The target was an ATPase of the T2SS/T4P/T4SS family from Rhodobacterales.

Target sequence: MKPTLQKLSPDVEFLDVIKEAIRMKENILVSAHDDADRIGFVDACLMYLAEVEPDEHCIILEDAAALHVTSSKMIKRTASEGNPMEELLLAALHKPAKRIIVAEARTGEIMTVLLSAWNWSHPGGMTAIAANSVVDALTRVQRLCAQEAPRGVEALIANSLDLIVHLARGSNGPRVTELARVKCVNETFVLKEIYT

Starting antibody Fv (heavy chain H:, light chain L:, each numbered sequentially; target residues carry no prefix): VH: EVQLVESGGGLVQPGGSLRLSCAASGFSVGFSYMHWVRQAPGKGLEWVASILLLKREKSYADSVKGRFTISADTSKNTAYLQMNSLRAEDTAVYYCARGFVLGPDYGFQYWGQGTLVTVSS VL: DIQMTQSPSSLSASVGDRVTITCRASQSIGDALAWYQQKPGKAPKLLIYSASDLQSGVPSRFSGSRSGTDFTLTISSLQPEDFATYYCQQLYNSGSLVTTFGQGTKVEIK

In silico complex, binder last:
């Protein structure tokens, strides 16, 4: 049995922010060092989404079939050599899904196109990145997007990305340890960490 | 390590047809604007056509509308220019170019080497 | 269609000279203008985008500016490797991208 969102976010204030972000179609970046922790948290968020919005059409793209969430409204697609993530994302953007989730955005092209699509037409998305903190996660997203534009990536990121959730391992396994919102002021990021 | 390699140029008679290919590497043709720009011998640059598969957009210069078709195939990561009803004034070196993902107004950062098309009887 | 009128058609200058090249757009395009350098037998190279922003790897002696629909490329101190033809390009997107180049300016070293 995969951990519930409540098990991964035992702090009630953090849990309430995450649940509201999912319900309010906020765009979420999941950050953790370990692949299993990122996958587990994305899975827990999607299970919650399927419970509270059972009619919400979602397309979920993954590099490997690792997510366990199932719903008649959630269509999962797995990348392969003949059908890479770029082709899956291109196809997903031409379908009538409400939300587009990429289990982990690994390239500048995928991250940049995903953020743009979330901002313009597909709010309520989610992706993950390997990182050691919310600050590190934001820096890594910026570095990926900078490969795809000479300037202006900070505004794109701040306008498209609503919440960063970081998990770290403690004595009882992975848990949400940092939660932050992103703003851009004078082409510079401002992280607003949420405290308990 | 973005690379663009044009091919398919050659000698063709007026009224003939030719298909140019632009093989891309280091990025996906599905997410970037892809452009064709031509240069007649001793003359300046002339934009010919653009495609963005992401948004299903194509555009053409007035001089080639109805005769040329731009397309792209993501499975081969290649853009194409189908040229029909060729005229002597279509004689040029044809360049393939890629713009930035985030904006067509950032100019054309990457160019191929060009392929020569000669339209002559 | 938006026409770009580039001037002069050619110029000669000495190493160290300040060189200016202008383009005029037939209508407002905001800052949607790029400048390119092309050497004989080579593909064009992007110098300036968004009217005034220097492309990575381009020497700081190159600069661009806008006044209304008039755009200027300046080379502050001409170097021997700057012998080339220069083109402006409008990139105004009003719903679809239709772009045009100026006719070019050949810069010759005296």

Every structure here, and every gain, loss or tie in binding, was computed rather than measured.

## Step 1: H:28 and L:49

The first step changed H:Ser28 to Gly and L:Tyr49 to Ser. The CDR-H1 serine lay against Glu86 and made a backbone hydrogen bond to Glu109, while the framework tyrosine rested on Pro150. In a word, the prediction was worse, and by a lot. The variant could not be placed reliably. A floppier loop or the loss of the ring against proline could have been responsible, and the starting Fv remained the working design.

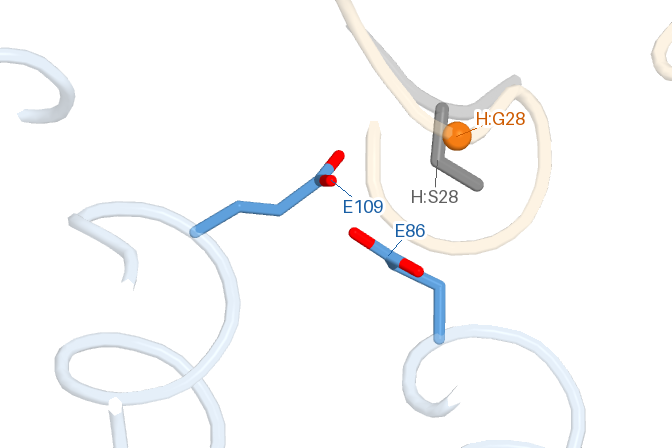
H:Ser28 to Gly near Glu86 and Glu109, with the old side chain gray, the new one orange and target residues blue. The close-ups each come from a single predicted structure, whose polar contacts are dashed; a bond that most other predictions lack is treated as absent in the text.

## Step 2: H:56 and H:100

Next came H:Arg56 to Ile and H:Phe100 to Ser, at residues that leaned on His94 and Pro150 respectively. The modelled complex was less tight than the working design's, so both were dropped. H:Ile56 still reached His94, but H:Ser100 only grazed Glu148. H:Val101 picked up Thr112, while H:Leu54 lost Val113, H:Leu102 lost Leu156 and H:Thr74 lost its hydrogen bond to Glu87. Such scattered losses suggested a shift in seating that I could not assign to either change.

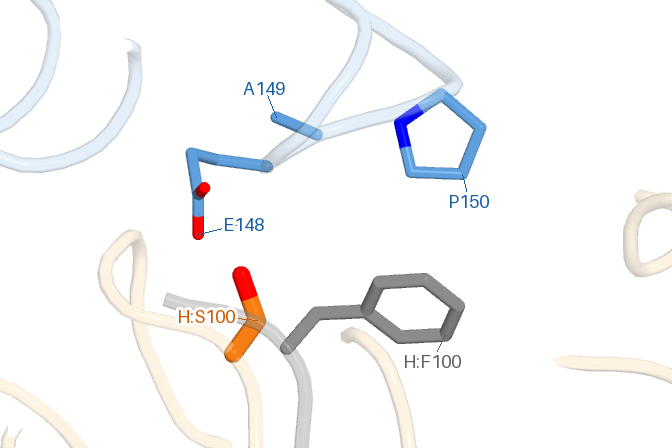
H:Phe100 to Ser, with Glu148, Ala149 and Pro150.

## Step 3: H:30 and H:53

This step paired H:Gly30 to Asn with H:Leu53 to Ile. Both originals brushed Leu90, and the leucine also skimmed His94. With these installed, the antibody was predicted to be a far inferior binder, and no dependable binding geometry emerged. There may have been no room for a side chain at H:30, though the branched isoleucine could also have disturbed CDR-H2.

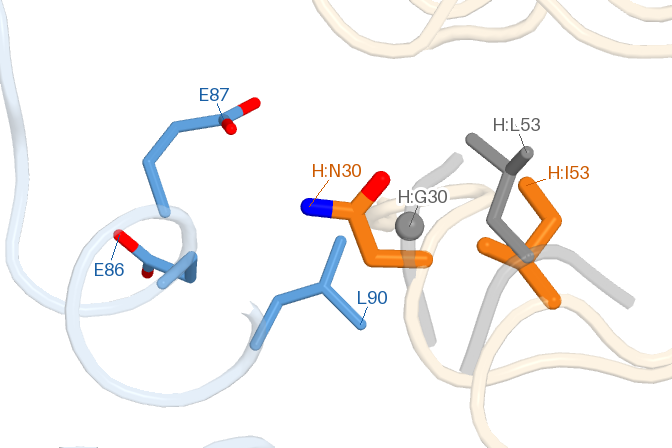
H:Gly30 to Asn and H:Leu53 to Ile, near Glu86, Glu87 and Leu90.

## Step 4: H:28 and L:53

H:Ser28 to Ala, at the contact with Glu86 and Glu109, came with L:Asp53 to Tyr, where the CDR-L2 aspartate formed a salt bridge with Arg151. The variant was predicted to outperform the working design and replaced it. Alanine preserved the serine's contacts. The tyrosine both hydrogen-bonded to Arg151 and lay against it. An aromatic ring against arginine can plausibly repay the loss of an exposed salt bridge, although this step did not separate the two changes.

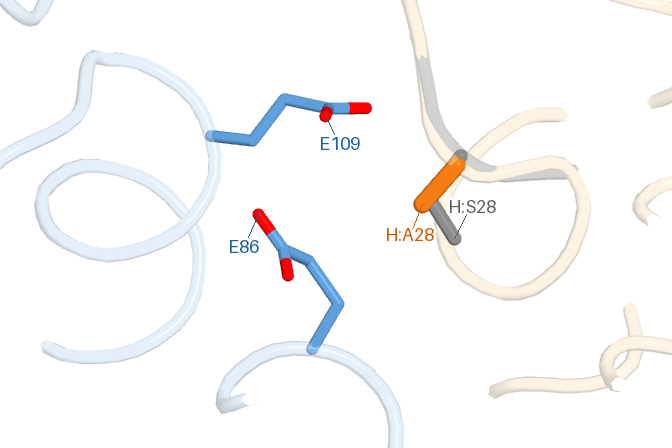
H:Ser28 to Ala, with Glu86 and Glu109.

## Step 5: H:101

In CDR-H3, the change was H:Val101 to Lys. The valine sat against Glu148, with a hydrogen bond between their backbones. The computed verdict was much looser binding, with no trustworthy placement, so valine stayed. Nearby glutamates might seem to invite lysine, but I suspect its charge ended up against the less polar surface around Thr112 and Val113.

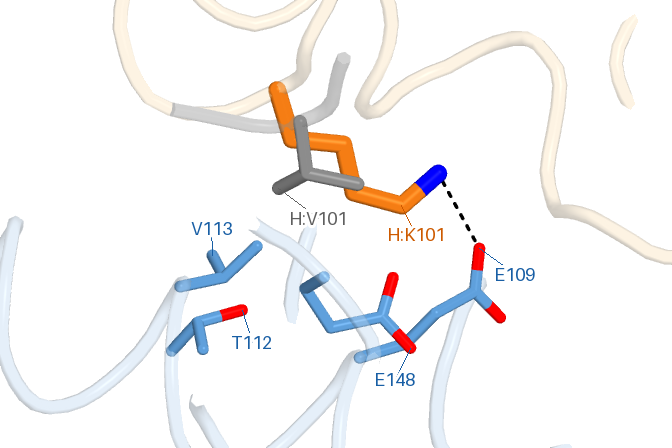
H:Val101 to Lys among Glu109, Thr112, Val113 and Glu148.

## Step 6: H:27

The change H:Phe27 to Leu involved a residue in only glancing contact with Glu109. I would sum up the prediction as far worse. Leucine grazed Glu109 just as before, and H:Leu102 even gained a backbone hydrogen bond to Glu148, so the contacts did not explain the loss. The phenylalanine, which was kept, may have been supporting CDR-H1 from within.

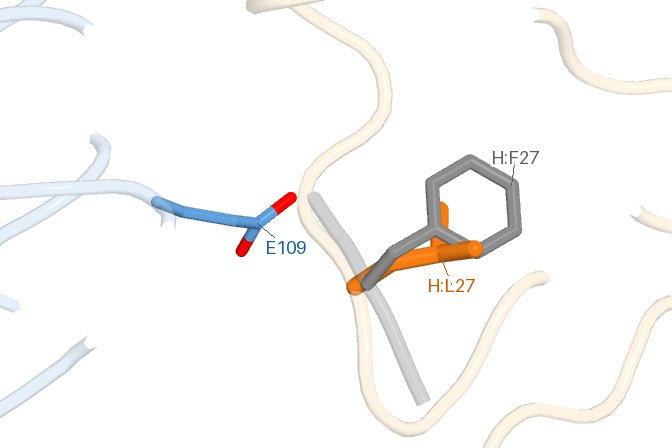
H:Phe27 to Leu beside Glu109.

## Step 7: H:30 and H:101

Here H:Gly30 to Gln, at the edge of Leu90, accompanied H:Val101 to Lys, beside Glu148. The complex was predicted to be much less tight than the working design's, and its geometry was uncertain. Lysine alone had already done that much damage, so this said little about glutamine.

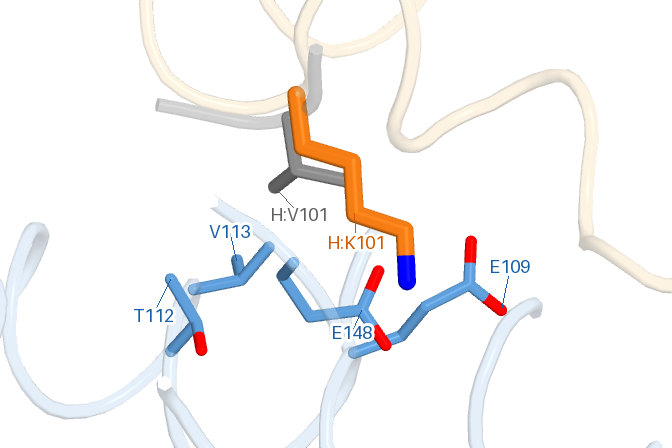
H:Val101 to Lys, laid onto the earlier design's pose, with Glu109, Thr112, Val113 and Glu148.

## Step 8: H:53 and H:101

This step combined H:Leu53 to Pro with H:Val101 to Phe. The leucine skirted Leu90 and His94, and the valine engaged Glu148. With both in place, the model gave a superior binder, which became the working design.

Proline remained at the fringe, but H:Phe101 left Glu148 and spread across Thr112, Val113, Ser116 and Trp120. H:Phe100 took up contact with Glu148, H:Arg56 hydrogen-bonded to His94, and H:Thr74 met Leu90. Covering that helical face with a ring was an attractive explanation, though proline may also have helped by stiffening CDR-H2.

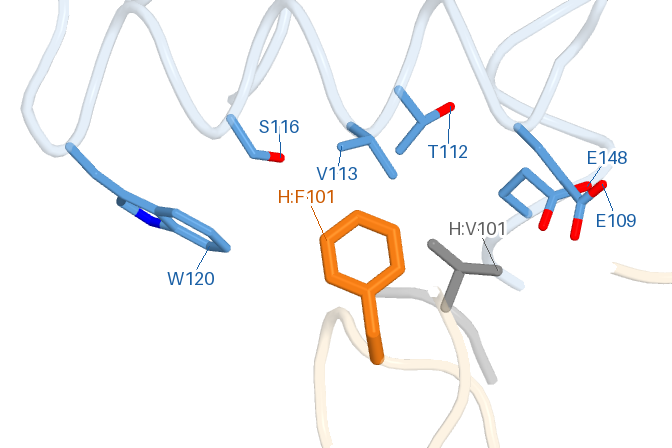
H:Val101 to Phe, with Glu109, Thr112, Val113, Ser116, Trp120 and Glu148.

## Step 9: H:106

Then came H:Tyr106 to Met. The tyrosine covered Ala149 and Pro150 and hydrogen-bonded to the backbone of Arg151. In the calculation, the variant badly underperformed the working design. Methionine held only Pro150, and farther off H:Phe31 lost Glu109. A thin, flexible side chain was probably a poor substitute for a flat ring against this target loop.

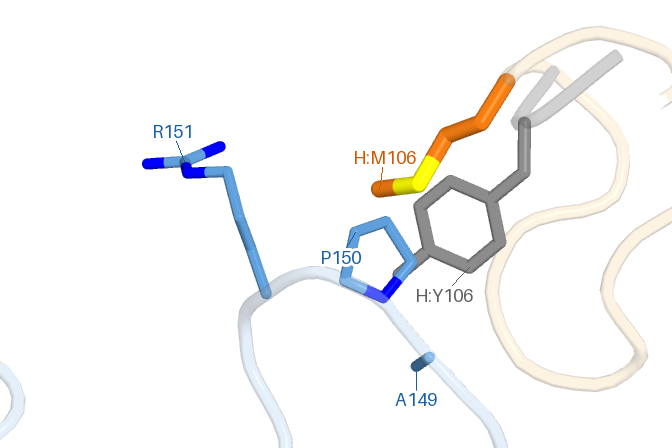
H:Tyr106 to Met, with Ala149, Pro150 and Arg151.

## Step 10: H:101 and H:102

H:Phe101 to Met was tried with H:Leu102 to Asp. The phenylalanine spanned the face from Thr112 to Trp120, and the leucine touched Thr112 and Leu156. Binding was expected to be far looser, and the model settled on no reliable arrangement. Burying a carboxylate beside Leu156 and close to Glu148 looked costly, but losing the ring could have hurt too.

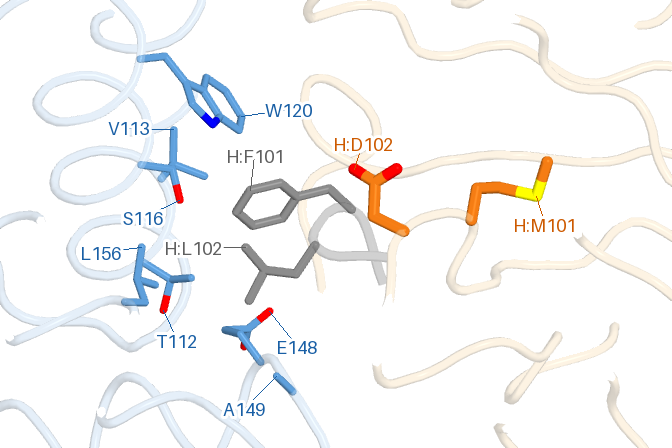
H:Phe101 to Met and H:Leu102 to Asp, laid onto the earlier design's pose, with Thr112, Val113, Ser116, Trp120, Glu148, Ala149 and Leu156.

## Step 11: H:28

H:Ala28 to Ser restored the original residue where alanine touched Glu86 and bonded to Glu109 through its backbone. The one-word prediction was better, and serine entered the working design. It gave up Glu86 but kept the backbone bond and added a side-chain hydrogen bond to Glu109, the likely source of the gain. In hindsight, this pointed to L:Tyr53 as the useful change in step 4.

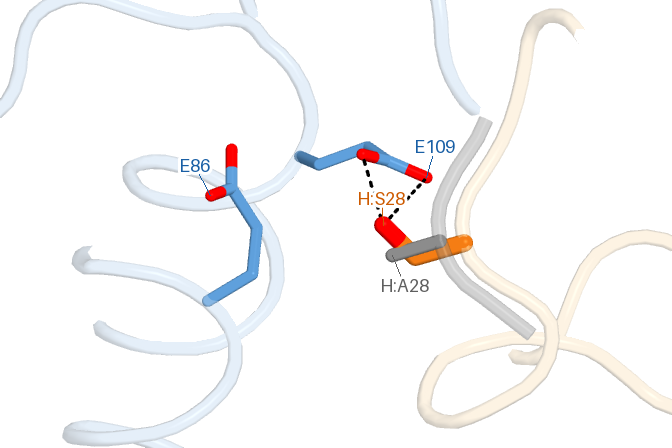
H:Ala28 to Ser, with Glu86 and Glu109.

## Step 12: H:31

The next change was H:Phe31 to Trp, at a ring nestled among Glu86, Leu89, Leu90, Glu109 and Val113. The computed complex was much weaker than the working design's and could not be positioned with confidence. Most likely the indole was too large for a pocket that phenylalanine already filled.

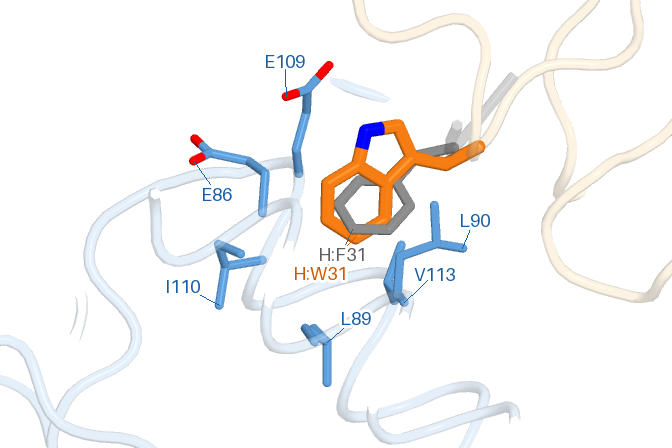
H:Phe31 to Trp among Glu86, Leu89, Leu90, Glu109, Ile110 and Val113.

## Step 13: H:100 and H:106

H:Phe100 to Ser was paired with H:Tyr106 to Trp. The phenylalanine lay on Glu148 and Pro150, and the tyrosine on Ala149 and Pro150, bonded to the Arg151 backbone. Together they gave a roughly equivalent binder in the model and were not adopted. Serine just reached Glu148, while tryptophan kept Ala149 and Pro150 without the hydrogen bond. H:Leu102 traded Leu156 for Glu148, and H:Phe101 lost Ser116. Set beside methionine, this suggested that aromatic coverage at H:106 mattered more than the hydroxyl.

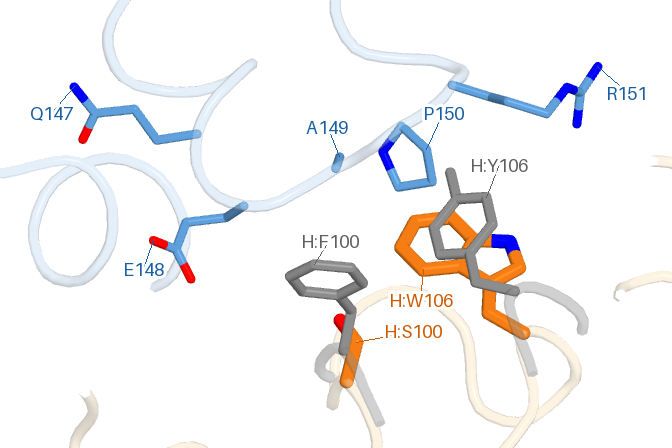
H:Tyr106 to Trp and H:Phe100 to Ser, along the stretch from Gln147 to Arg151.

## Step 14: H:100

H:Phe100 to Ser was then tested alone, removing the ring from Glu148 and Pro150. The variant was predicted to perform like the working design, which stood. Serine only brushed those residues. H:Leu102 exchanged Leu156 for Ala149, L:Tyr49 lost contact with Arg151, and L:Tyr53 lost its hydrogen bond there. The ring seemed dispensable in this background, perhaps because its neighbours already covered Pro150.

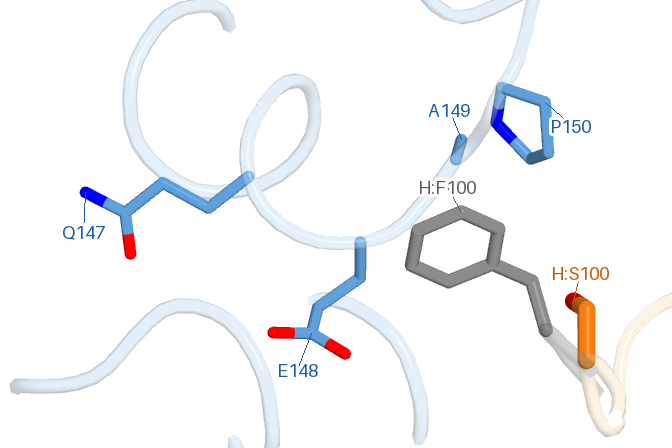
H:Phe100 to Ser, with Gln147, Glu148, Ala149 and Pro150.

## Step 15: H:54

In CDR-H2, H:Leu54 to Met replaced a residue that touched Val113 and Trp120 and made a backbone hydrogen bond to His94. Predicted binding came out on par, and leucine stayed. Methionine retained Val113 and the backbone bond while swapping Trp120 for Leu93, apparently an even trade of hydrophobic surface.

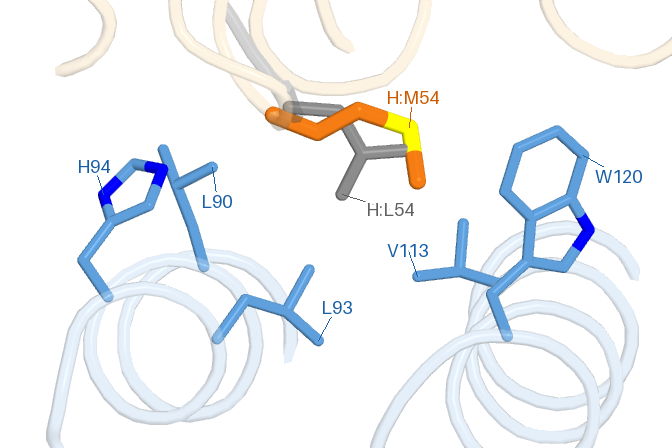
H:Leu54 to Met, with Leu90, Leu93, His94, Val113 and Trp120.

## Step 16: H:56 and L:98

This step made H:Arg56 to Leu, against His94, and L:Val98 to Thr, at a CDR-L3 position with no persistent target contact. My word for the prediction would be neutral, and neither was carried forward. Leucine still rested on His94, and threonine made no steady contact either. The arginine's charge therefore seemed to contribute little.

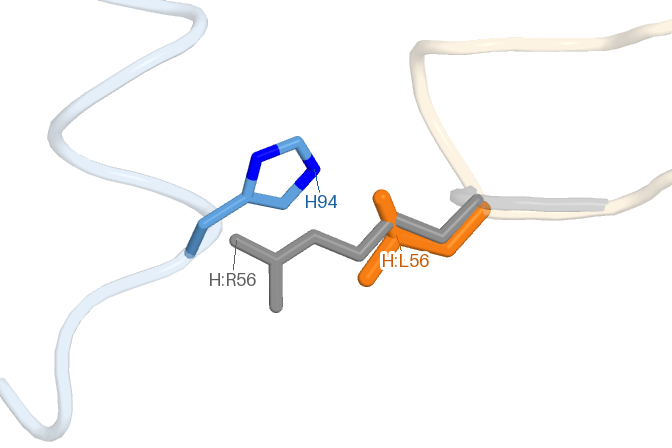
H:Arg56 to Leu beside His94.

## Step 17: H:31 and H:100

H:Phe31 to Leu, in the pocket between Leu89 and Val113, came with H:Phe100 to Ser, over Glu148 and Pro150. The modelled complex was less tight than the working design's. Leucine kept Glu86, Leu90 and Val113 but missed Leu89 and Glu109, and serine only skimmed Glu148. H:Ser28 regained Glu86, and H:Leu102 again exchanged Leu156 for Ala149. Since the serine alone had been neutral, an underfilled pocket at H:31 was the likely cause.

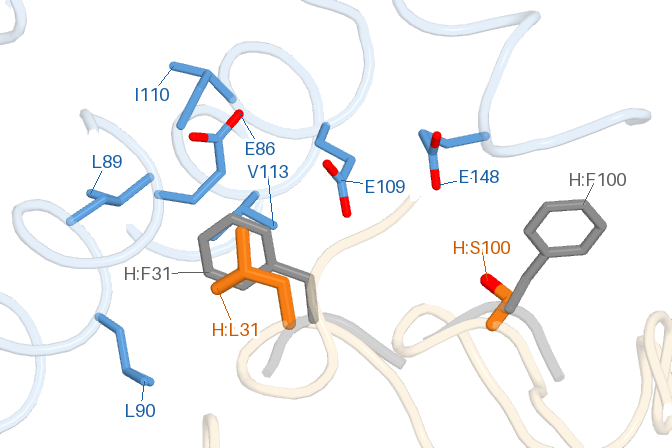
H:Phe31 to Leu and H:Phe100 to Ser, with Glu86, Leu89, Leu90, Glu109, Ile110, Val113 and Glu148.

## The resulting design

The best design overall was the one from step 11, carrying H:Leu53 to Pro, H:Val101 to Phe and L:Asp53 to Tyr. It had a confidently modelled interface and was predicted to bind far better than the start.

Final sequence: VH: EVQLVESGGGLVQPGGSLRLSCAASGFSVGFSYMHWVRQAPGKGLEWVASILPLKREKSYADSVKGRFTISADTSKNTAYLQMNSLRAEDTAVYYCARGFFLGPDYGFQYWGQGTLVTVSS VL: DIQMTQSPSSLSASVGDRVTITCRASQSIGDALAWYQQKPGKAPKLLIYSASYLQSGVPSRFSGSRSGTDFTLTISSLQPEDFATYYCQQLYNSGSLVTTFGQGTKVEIK

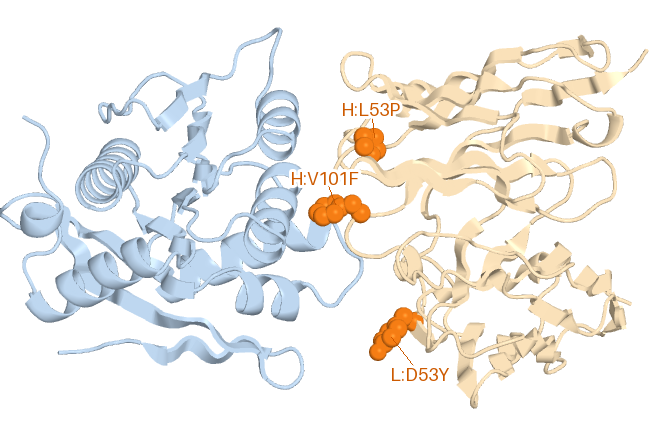
The whole final complex, with the target pale blue, the binder pale orange and side chains that differ from the start as orange spheres.

## What the target wanted

On the target's helices, the predictions favored well-fitted hydrophobic side chains. H:31 wanted phenylalanine, with tryptophan apparently too large and leucine too small. The best design also had H:Phe101 reaching from Thr112 to Trp120, H:Leu102 beside Leu156, and leucine at H:54, where methionine served equally well. Along the Ala149 to Arg151 loop, the models favored aromatic rings at H:106 and L:53, with L:Tyr49 alongside.

Polar contacts complemented this core. Serine beat alanine at H:28 beside Glu109, while the H:Arg98 salt bridge to Glu148 and the H:Thr74 hydrogen bond to Glu87 were present at both start and finish but never tested directly. H:100 and H:56 looked more forgiving in the later designs.

The predictions argued most clearly against lysine at H:101, methionine at H:106 and leucine in place of H:Phe27. On the weaker evidence of paired changes, they also favored keeping H:Gly30 and avoiding glycine at H:28, serine at L:49 and an acid at H:102.